# Reshaping a nanobody against a PglD N-terminal domain-containing protein

The target is a bacterial PglD N-terminal domain-containing protein.

Target sequence: MARQLVIYGAGGFGREVLQVVRDINGARPGTWDVVGFALDEQFVSASLVQGLPVVGSVDWLARNPQVEVVIAIGAPAARCRIARRIAQEVGNRFATLVHPRAWLGQNVQVGEGSVICAGALVTTDISIASHVHVNIGATIGHDAILGDFVTLNPSVNVSGNVHLAEGVEVGTGSVLLPKVIVGEWAIVGAGAVVTREVPADATVVGAPARVIKTRSHGWQGQ

Starting nanobody, numbered sequentially along the chain: EVQLVESGGGLVQPGRSLTLSCAASGFTVSSYYLGWYRQAPGKQRELVAAIYRSNIIYADSVKGRFTISRDNAKNSIYLQMNSLRPEDTALYYCAAKPLFSSTGKKYWGQGTQVTVSS

Predicted structure:
Amino acid sequence: MARQLVIYGAGGFGREVLQVVRDINGARPGTWDVVGFALDEQFVSASLVQGLPVVGSVDWLARNPQVEVVIAIGAPAARCRIARRIAQEVGNRFATLVHPRAWLGQNVQVGEGSVICAGALVTTDISIASHVHVNIGATIGHDAILGDFVTLNPSVNVSGNVHLAEGVEVGTGSVLLPKVIVGEWAIVGAGAVVTREVPADATVVGAPARVIKTRSHGWQGQ
Amino acid sequence: EVQLVESGGGLVQPGRSLTLSCAASGFTVSSYYLGWYRQAPGKQRELVAAIYRSNIIYADSVKGRFTISRDNAKNSIYLQMNSLRPEDTALYYCAAKPLFSSTGKKYWGQGTQVTVSS
């Protein structure tokens, strides 16, 4: 029996997540029944997105407890806020999506609500926590640990033994050298080459990456 | 009920060693992401070392001096701190988190003070 799914977020990544689900169904017919998109009323700009309805917001999920949800919002802070609302207010299950064209090696664990996109290469002994986005073409080396709400944007290269703490956002095409630690809610700018530990709440850019900004503790909750 | 209780802190001279212990109850340490964190006065709490299954990670500032370990039979984790420096002075916390549940929360101990001074 197909599991019912709503995609929270109807922007560009929301439409990409719909494609992930359609490709999963193409590889294994009858896996998901996509009901539509959910998002807050202030963000609604159309009644249909790629032929599927915008069904409502968190209140709609409360009325449909059997429907699973995946949050297709790339920014970790926003994704975290939505995940907490859903968990606290309504309790719908979070779906985990792995594209059939992703490669996951041995001893890879993927937490609830995470999305692994096409062309991701995830090697061995890797822990991916909850609500993680591994976007197209990203690579993750052996023994890496990705905390909750991490976003790897397209074509990110995560070397072996890297630790990405909760809420880290890694910009498109960045390289993280072996054994690097990136602190909670840090931001790695696109194209950066990270050679050293990145402090929590810091933004780093460049090759080699250097801190250009540090936000106050708890900024992601604003 | 999950509890983490740190012990082993104290006042030590620079260059000496100290072992911190963290006794866990209410969960099995082997299934959790476990870490030691520290907070110096006026600073944010920072990761010192973490262990999950066979994966071990150290902050740059402590590599080669500190060793994290886990004893599954005693349901405990440890931090061996060698070659202590004044900048290691901080309140040290043990933390535990299940990784794969969207509802799992991070648990903290109450902390144990380490003071390195002559």
């Amino acid at each position: 029996m197909a599991r019912q799914l709503v995609i929270y977020g109807a922007g560009g990544f929301g439409r990409e997540v719909l494609q992930v689900v359609r490709d999963i169904n193409g590889a294994r017919p009858g896996t998901w029944d996509v009901v539509g998109f959910a998002l807050d009323e202030q963000f609604v700009s159309a009644s249909l997105v790629q032929g599927l309805p915008v069904v409502g917001s968190v209140d709609w999920l409360a009325r449909n407890p059997q429907v699973e949800v995946v949050i297709a919002i790339g920014a970790p802070a926003a994704r975290c806020r939505i995940a907490r609302r859903i968990a606290q207010e309504v309790g719908n299950r979070f779906a985990t999506l792995v594209h059939p064209r992703a490669w996951l090696g041995q001893n890879v664990q993927v937490g609830e609500g995470s999305v692994i996109c096409a062309g991701a290469l995830v090697t061995t002994d890797i822990s991916i926590a909850s609500h993680v986005h591994v976007n197209i073409g990203a690579t993750i080396g052996h023994d890496a640990i990705l905390g909750d709400f991490v976003t790897l944007n397209p074509s990110v290269n995560v070397s072996g033994n890297v630790h990405l703490a909760e809420g880290v956002e890694v910009g498109t095409g960045s390289v993280l050298l072996p054994k690097v630690i990136v602190g909670e809610w840090a931001i790695v700018g696109a194209g950066a080459v990270v050679t050293r530990e990145v402090p929590a709440d810091a933004t780093v850019v460049g090759a080699p990456a250097r801190v250009i900004k540090t936000r106050s503790h708890g900024w992601q909750g604003q | 009920e999950v509890q983490l209780v740190e012990s082993g802190g104290g006042l030590v001279q620079p260059g000496r060693s100290l072992t911190l212990s963290c006794a866990a109850s209410g969960f099995t340490v082997s299934s959790y992401y476990l870490g030691w964190y520290r907070q110096a006065p006026g600073k944010q709490r920072e990761l010192v070392a973490a262990i999950y299954r066979s994966n071990i990670i150290y902050a740059d500032s402590v590599k080669g001096r500190f060793t994290i370990s886990r004893d599954n039979a005693k349901n405990s984790i440890y931090l061996q701190m060698n070659s202590l420096r004044p900048e290691d002075t901080a309140l040290y916390y043990c933390a535990a988190k299940p990784l794969f549940s969207s509802t799992g929360k991070k648990y903290w101990g109450q902390g144990t003070q380490v003071t390195v001074s002559s």

All structures and changes in binding here are computed, reflecting how a structure prediction model rates each variant's interface.

## CDR2 and CDR3 around the target's Gln109 and Ser130

Trial 1 makes I57V/S101V, and the modelled interaction gets stronger. In CDR2, the smaller Val57 still rests against the target's His163 and Ile181. In CDR3, Val101 keeps a hydrogen bond to target Ser130, which comes from its backbone and needs no serine hydroxyl. The binder's neighbouring Ser102 trades a hydrogen bond with target Glu112 for one with His131. These small shifts do not clearly explain the gain, but both substitutions enter the incumbent, the best design so far.

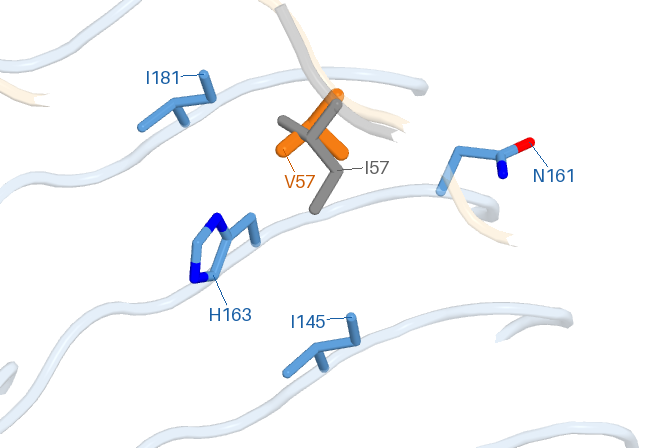
I57V beside target Ile145, His163 and Ile181, with the old side chain in gray, the new one in orange and target residues in blue. Dashes in these pictures mark polar contacts in a single prediction; the text follows the consensus of the predictions, so the two can differ.

With R53N/S54D in trial 2, the modelled interaction weakens. Arg53 in CDR2 hydrogen-bonds to the target's Gln109, which the shorter asparagine hardly reaches. Binder position 54 has no consistent contact as either serine or aspartate, so lost reach at 53 is the likelier cause.

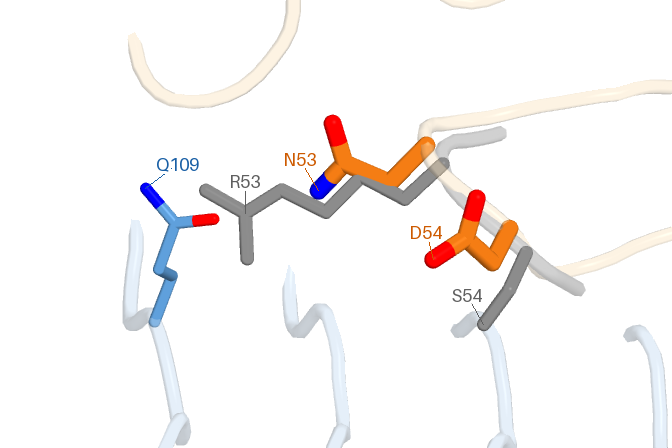
R53N/S54D with target Gln109.

Trial 3, A59D/V101I, leaves the predicted interaction far weaker. The incumbent's Ala59 grazes target Ile181 and Glu197, and its Val101 backbone bonds to target Ser130. The variant cannot be placed reliably. An aspartate near Glu197 could be repelled, though an effect of the larger Ile101 cannot be excluded.

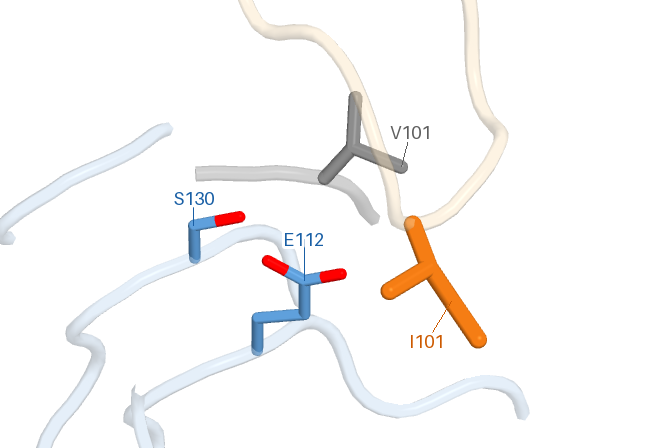
V101I near target Glu112 and Ser130, with the variant laid onto the earlier design's pose.

In trial 4, R53G/F100Y weakens the modelled interaction sharply. Phe100 in CDR3 lies across the target's Gln109, Gly111 and Ser127 to Ala129, while its backbone pairs with target Glu112. Tyrosine adds a hydroxyl that may fit poorly there, and glycine removes the arginine that bonds to Gln109. With no dependable binding geometry, the two effects cannot be separated.

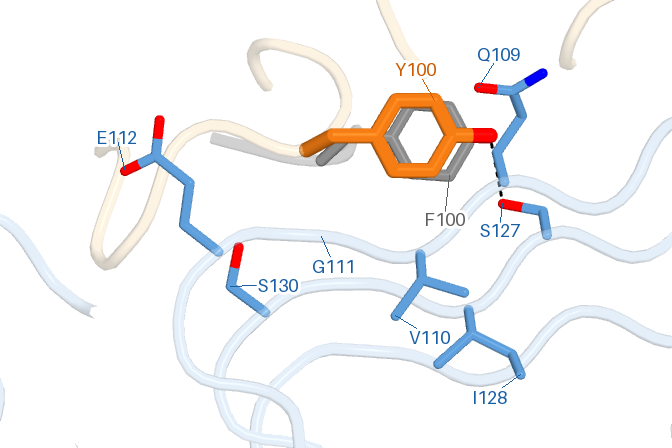
F100Y among target Gln109, Gly111, Glu112, Ser127 and Ile128.

Trial 5 tries R53N/F100S, and the modelled interaction again gets much weaker. No trustworthy complex emerges. R53N was part of a milder loss in trial 2, which casts suspicion on Ser100: it is too small to cover the target surface under the phenyl ring.

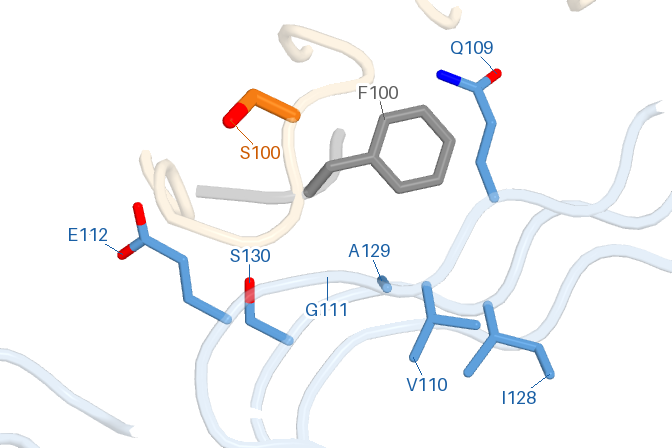
F100S near target Gln109, Gly111 and Ile128, with the variant placed on the earlier design's pose.

## The surface around the target's Ser127 and Ile145

Trial 6 introduces Y52I/L99F, and the modelled interaction becomes far stronger. Leu99 in CDR3 only brushes the target's Ser127 and Ala129, whereas Phe99 settles against both and extends to Ile128, Ile145 and Gly147. In CDR2, Ile52 gives up the tyrosine's hydrogen bond to target Gln109, stays against Ser127 and adds Ile145.

The binder's Arg53 also gains hydrogen bonds to target Asn107 and the backbone of Ile126, although some framework contacts fall away. Fuller hydrophobic cover of Ile145 and a better-placed arginine plausibly share the credit. Both substitutions are carried forward.

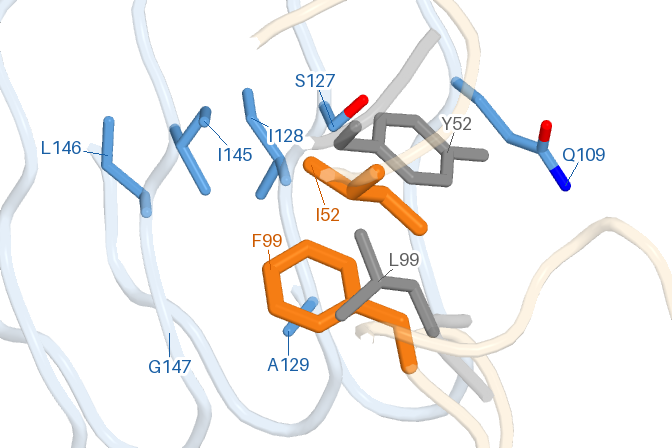
Y52I/L99F with target Gln109, Ser127, Ala129, Ile145 and Gly147.

R53G/N55P, in trial 7, makes the predicted interaction much weaker. Glycine loses all of Arg53's bonds to the target's Asn107, Ile126 and Ser127. Pro55 still touches target Asp143 and Ile145, but cannot donate the hydrogen bonds that Asn55 makes to Asp143 and the Asp125 backbone. Packing alone seems insufficient for this part of CDR2.

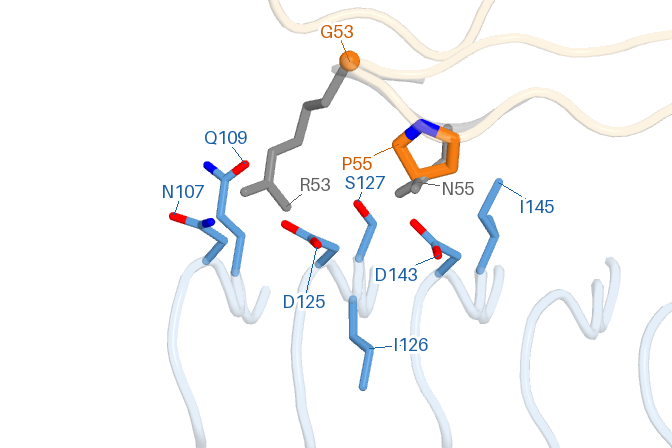
R53G/N55P with target Asn107, Asp125, Ile126, Ser127 and Asp143.

Trial 8 combines S54D/F100S, and the modelled interaction falls off steeply. The incumbent's Ser54 merely skims target Asn107, while its Phe100 covers the surface around target Gly111 and Ile128. The variant's placement is uncertain, but losing the ring is the more plausible cause, as in trial 5.

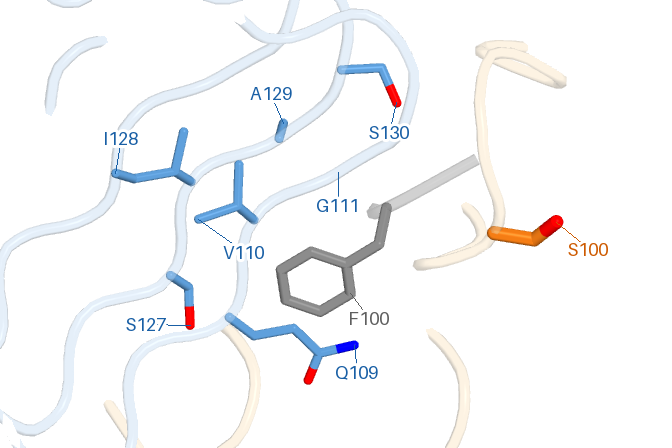
F100S beside target Gln109, Gly111, Ser127 and Ile128, overlaid on the earlier design's pose.

## The target's helix and the His163 patch

In trial 9, V57A/T103L strengthens the modelled interaction. Thr103 in CDR3 scarcely meets the target's Ala87, but Leu103 lies against Ala83 and Arg84 in the same helix and against Phe149 in a loop. A longer nonpolar side chain probably suits that mix of methyl group, arginine stem and aromatic ring.

The binder's Ala57 keeps contact with target His163 and Ile181, and framework Leu47 now joins it there. Either substitution could contribute, and the pair becomes part of the incumbent.

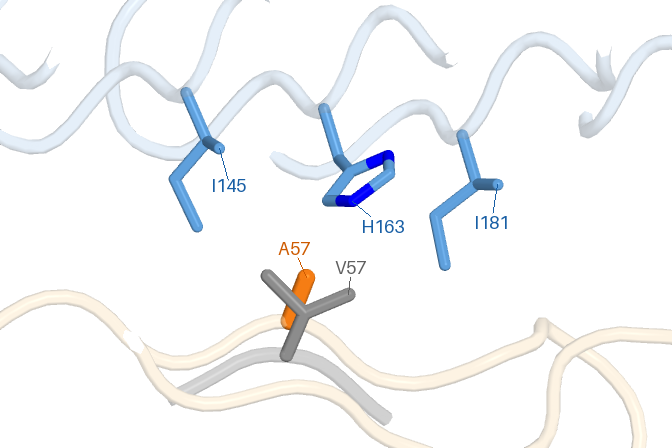
V57A with target Ile145, His163 and Ile181.

Trial 10, I52Y/Y58W, gives a far weaker modelled interaction. The restored Tyr52 touches target Ser127 but not Ile145, and the adjacent Arg53 loses its bonds to target Asn107. Binder position 58 only grazes target Ile181 with either ring. This suggests that isoleucine at 52 matters both for its own packing and for how the arginine sits.

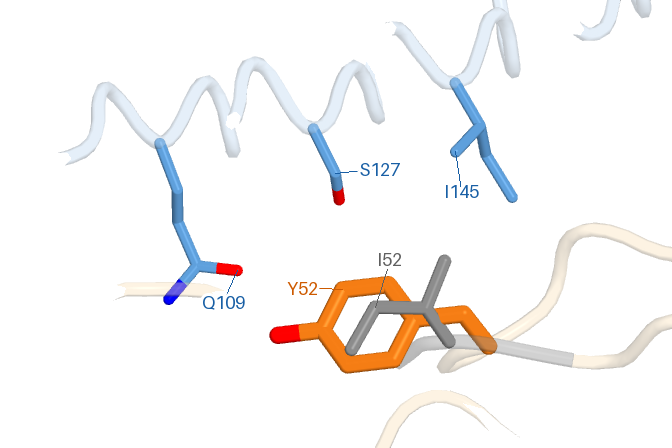
I52Y with target Gln109, Ser127 and Ile145.

With A50Q/N55Y in trial 11, the predicted interaction weakens greatly. Tyr55 lies against the target's Ile145, His163 and Ile181, abandoning the asparagine's hydrogen bonds to Asp125, Ser127 and Asp143. The binder's Tyr33 and Leu47 both lose their packing against His163, and Gln50 finds no lasting partner where alanine had a faint touch. The new ring appears to disturb more than it adds.

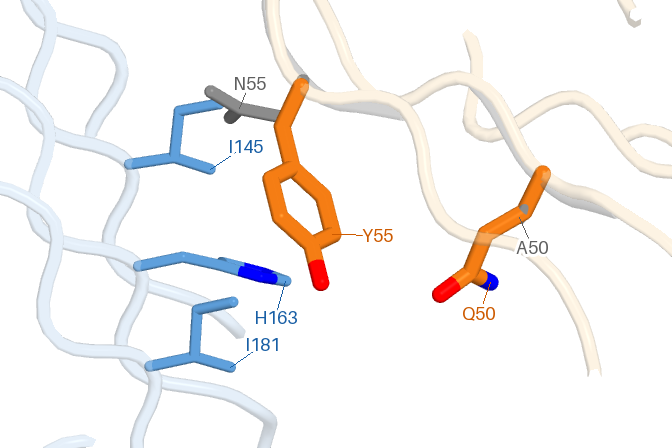
A50Q/N55Y near target Ile145, His163 and Ile181, with the old binder laid onto the new pose.

## CDR2 hydrogen bonds and CDR3 rings

Trial 12 makes N55W/F100N, and the modelled interaction gets far weaker. The variant has no reliable pose to inspect. Tryptophan replaces a compact amide bonded to target Asp125, Ser127 and Asp143, while asparagine replaces the ring over target Ile128, so both loops may suffer.

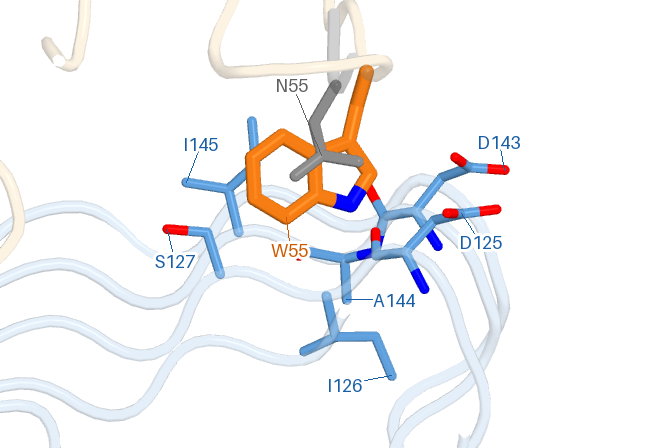
N55W with target Asp125, Ser127, Asp143 and Ile145.

R53L/F100Q weakens the modelled interaction in trial 13. Leu53 leans on the target's Gln109 but cannot reproduce the arginine's hydrogen bonds. Gln100 keeps the backbone bonds to target Glu112 and Ser130 and adds a bond to the Val110 backbone, yet leaves Ser127 and Ile128. The binder's Phe99 also slips off target Ile145 and Gly147.

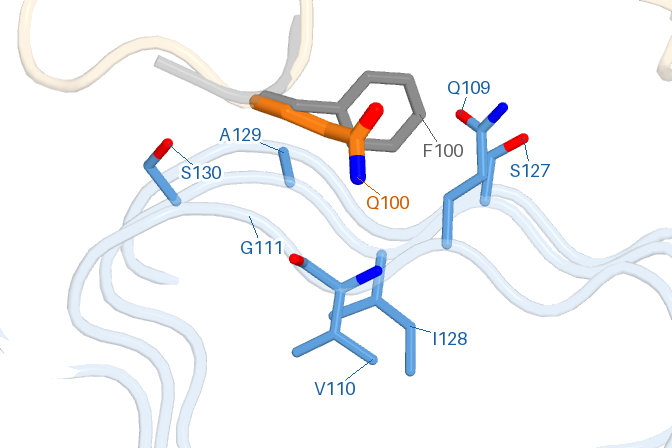
F100Q with target Gln109, Val110, Gly111, Ser127 and Ile128.

Trial 14, R53S/F100N, also yields a weaker predicted interaction. Ser53 loses the arginine's bonds and hardly reaches target Gln109. Asn100 bonds to Gln109 and the target's Gly111 backbone, but no longer covers Ser127 or Ile128, and Phe99 loses the same contacts as in trial 13. An amide at 100 can evidently preserve the pose, which points to Trp55 as a cause of the larger loss in trial 12.

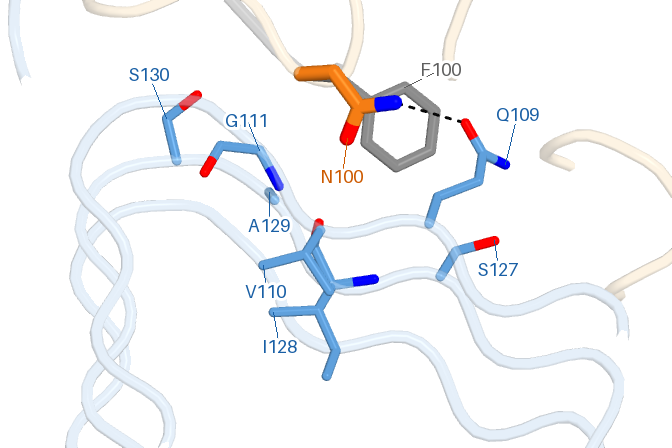
F100N with target Gln109, Gly111, Ser127 and Ile128.

In trial 15, N55L/F99I makes the modelled interaction much weaker. The complex is too uncertain to give new contacts. Leucine is close to asparagine in size but has no polar group to offer target Asp143, and a branched isoleucine probably cannot span the target from Ser127 to Gly147 as Phe99 does.

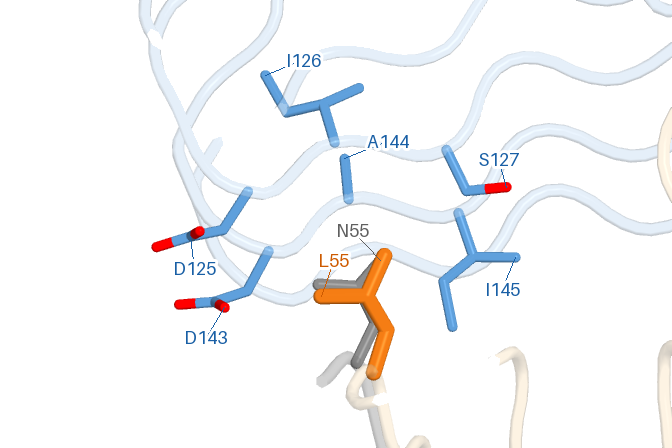
N55L with target Asp125, Ser127, Asp143 and Ile145.

## CDR1 and the middle of CDR3

Trial 16 tests Y33R/V101I, and the predicted interaction weakens sharply. Tyr33 in CDR1 rests on the target's Ile145 and His163 and hydrogen-bonds to the histidine. Arginine keeps that bond but loses the packing, and framework Leu47 leaves the same patch. Ile101 meets target Glu112 and Ser130 just as valine does, so the missing ring is the more visible explanation.

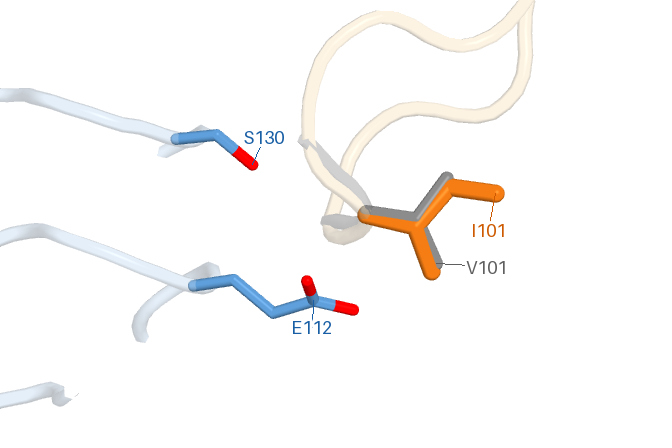
V101I with target Glu112 and Ser130.

Trial 17 restores two starting residues with F99L/V101S, and the modelled interaction becomes far weaker. Leu99 holds none of the phenylalanine's contacts, while Ser101 keeps its backbone bond to target Ser130. The binder also loses the bonds from Phe100 to target Glu112 and from Asn55 to target Asp143. Phe99 may therefore help seat both loops, although this pair does not isolate it.

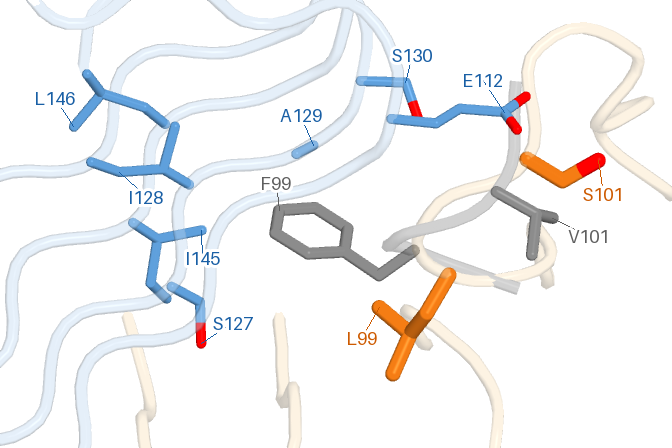
F99L/V101S with target Glu112, Ser127, Ala129, Ser130 and Ile145.

## What this target wants from a binder

The best design is the incumbent from trial 9. It carries Y52I/I57A/L99F/S101V/T103L, and its modelled interaction is far stronger than the starting design's, with a confidently predicted interface.

Final sequence: EVQLVESGGGLVQPGRSLTLSCAASGFTVSSYYLGWYRQAPGKQRELVAAIIRSNIAYADSVKGRFTISRDNAKNSIYLQMNSLRPEDTALYYCAAKPFFVSLGKKYWGQGTQVTVSS

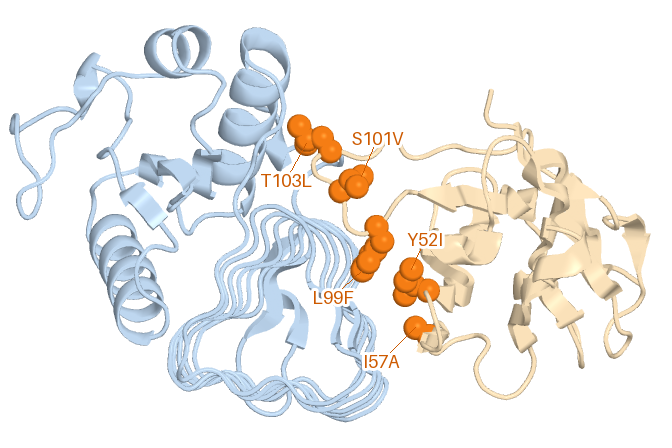
The final complex, with the target in pale blue, the binder in pale orange and side chains that differ from the start as orange spheres.

Every trial changes two residues, so preferences at single positions are inferences. The predictions favor hydrophobic cover around the target's Ile145, supplied by the binder's Tyr33, Ile52 and Phe99. In CDR3 they also favor a phenyl ring at 100 over target Gly111 and Ile128, backbone bonds from positions 100 to 102 to target Glu112 and Ser130, and a leucine at 103 reaching the target's helix and Phe149. Alanine suffices at binder position 57, and valine suits 101.

Beside this packing, the predictions favor hydrogen-bond donors in CDR2: a long Arg53 for target Asn107, Ile126 and Ser127, and a compact Asn55 for target Asp125, Ser127 and Asp143. Salt bridges from the binder's Lys97 and Lys106 to target Asp148 and Glu184 appear in both the starting and final designs, but are untested.

The changes to avoid, on these predictions, are removing the rings at binder positions 33, 99 or 100, shortening Arg53, returning to tyrosine at 52, and putting a bulky or nonpolar side chain at 55.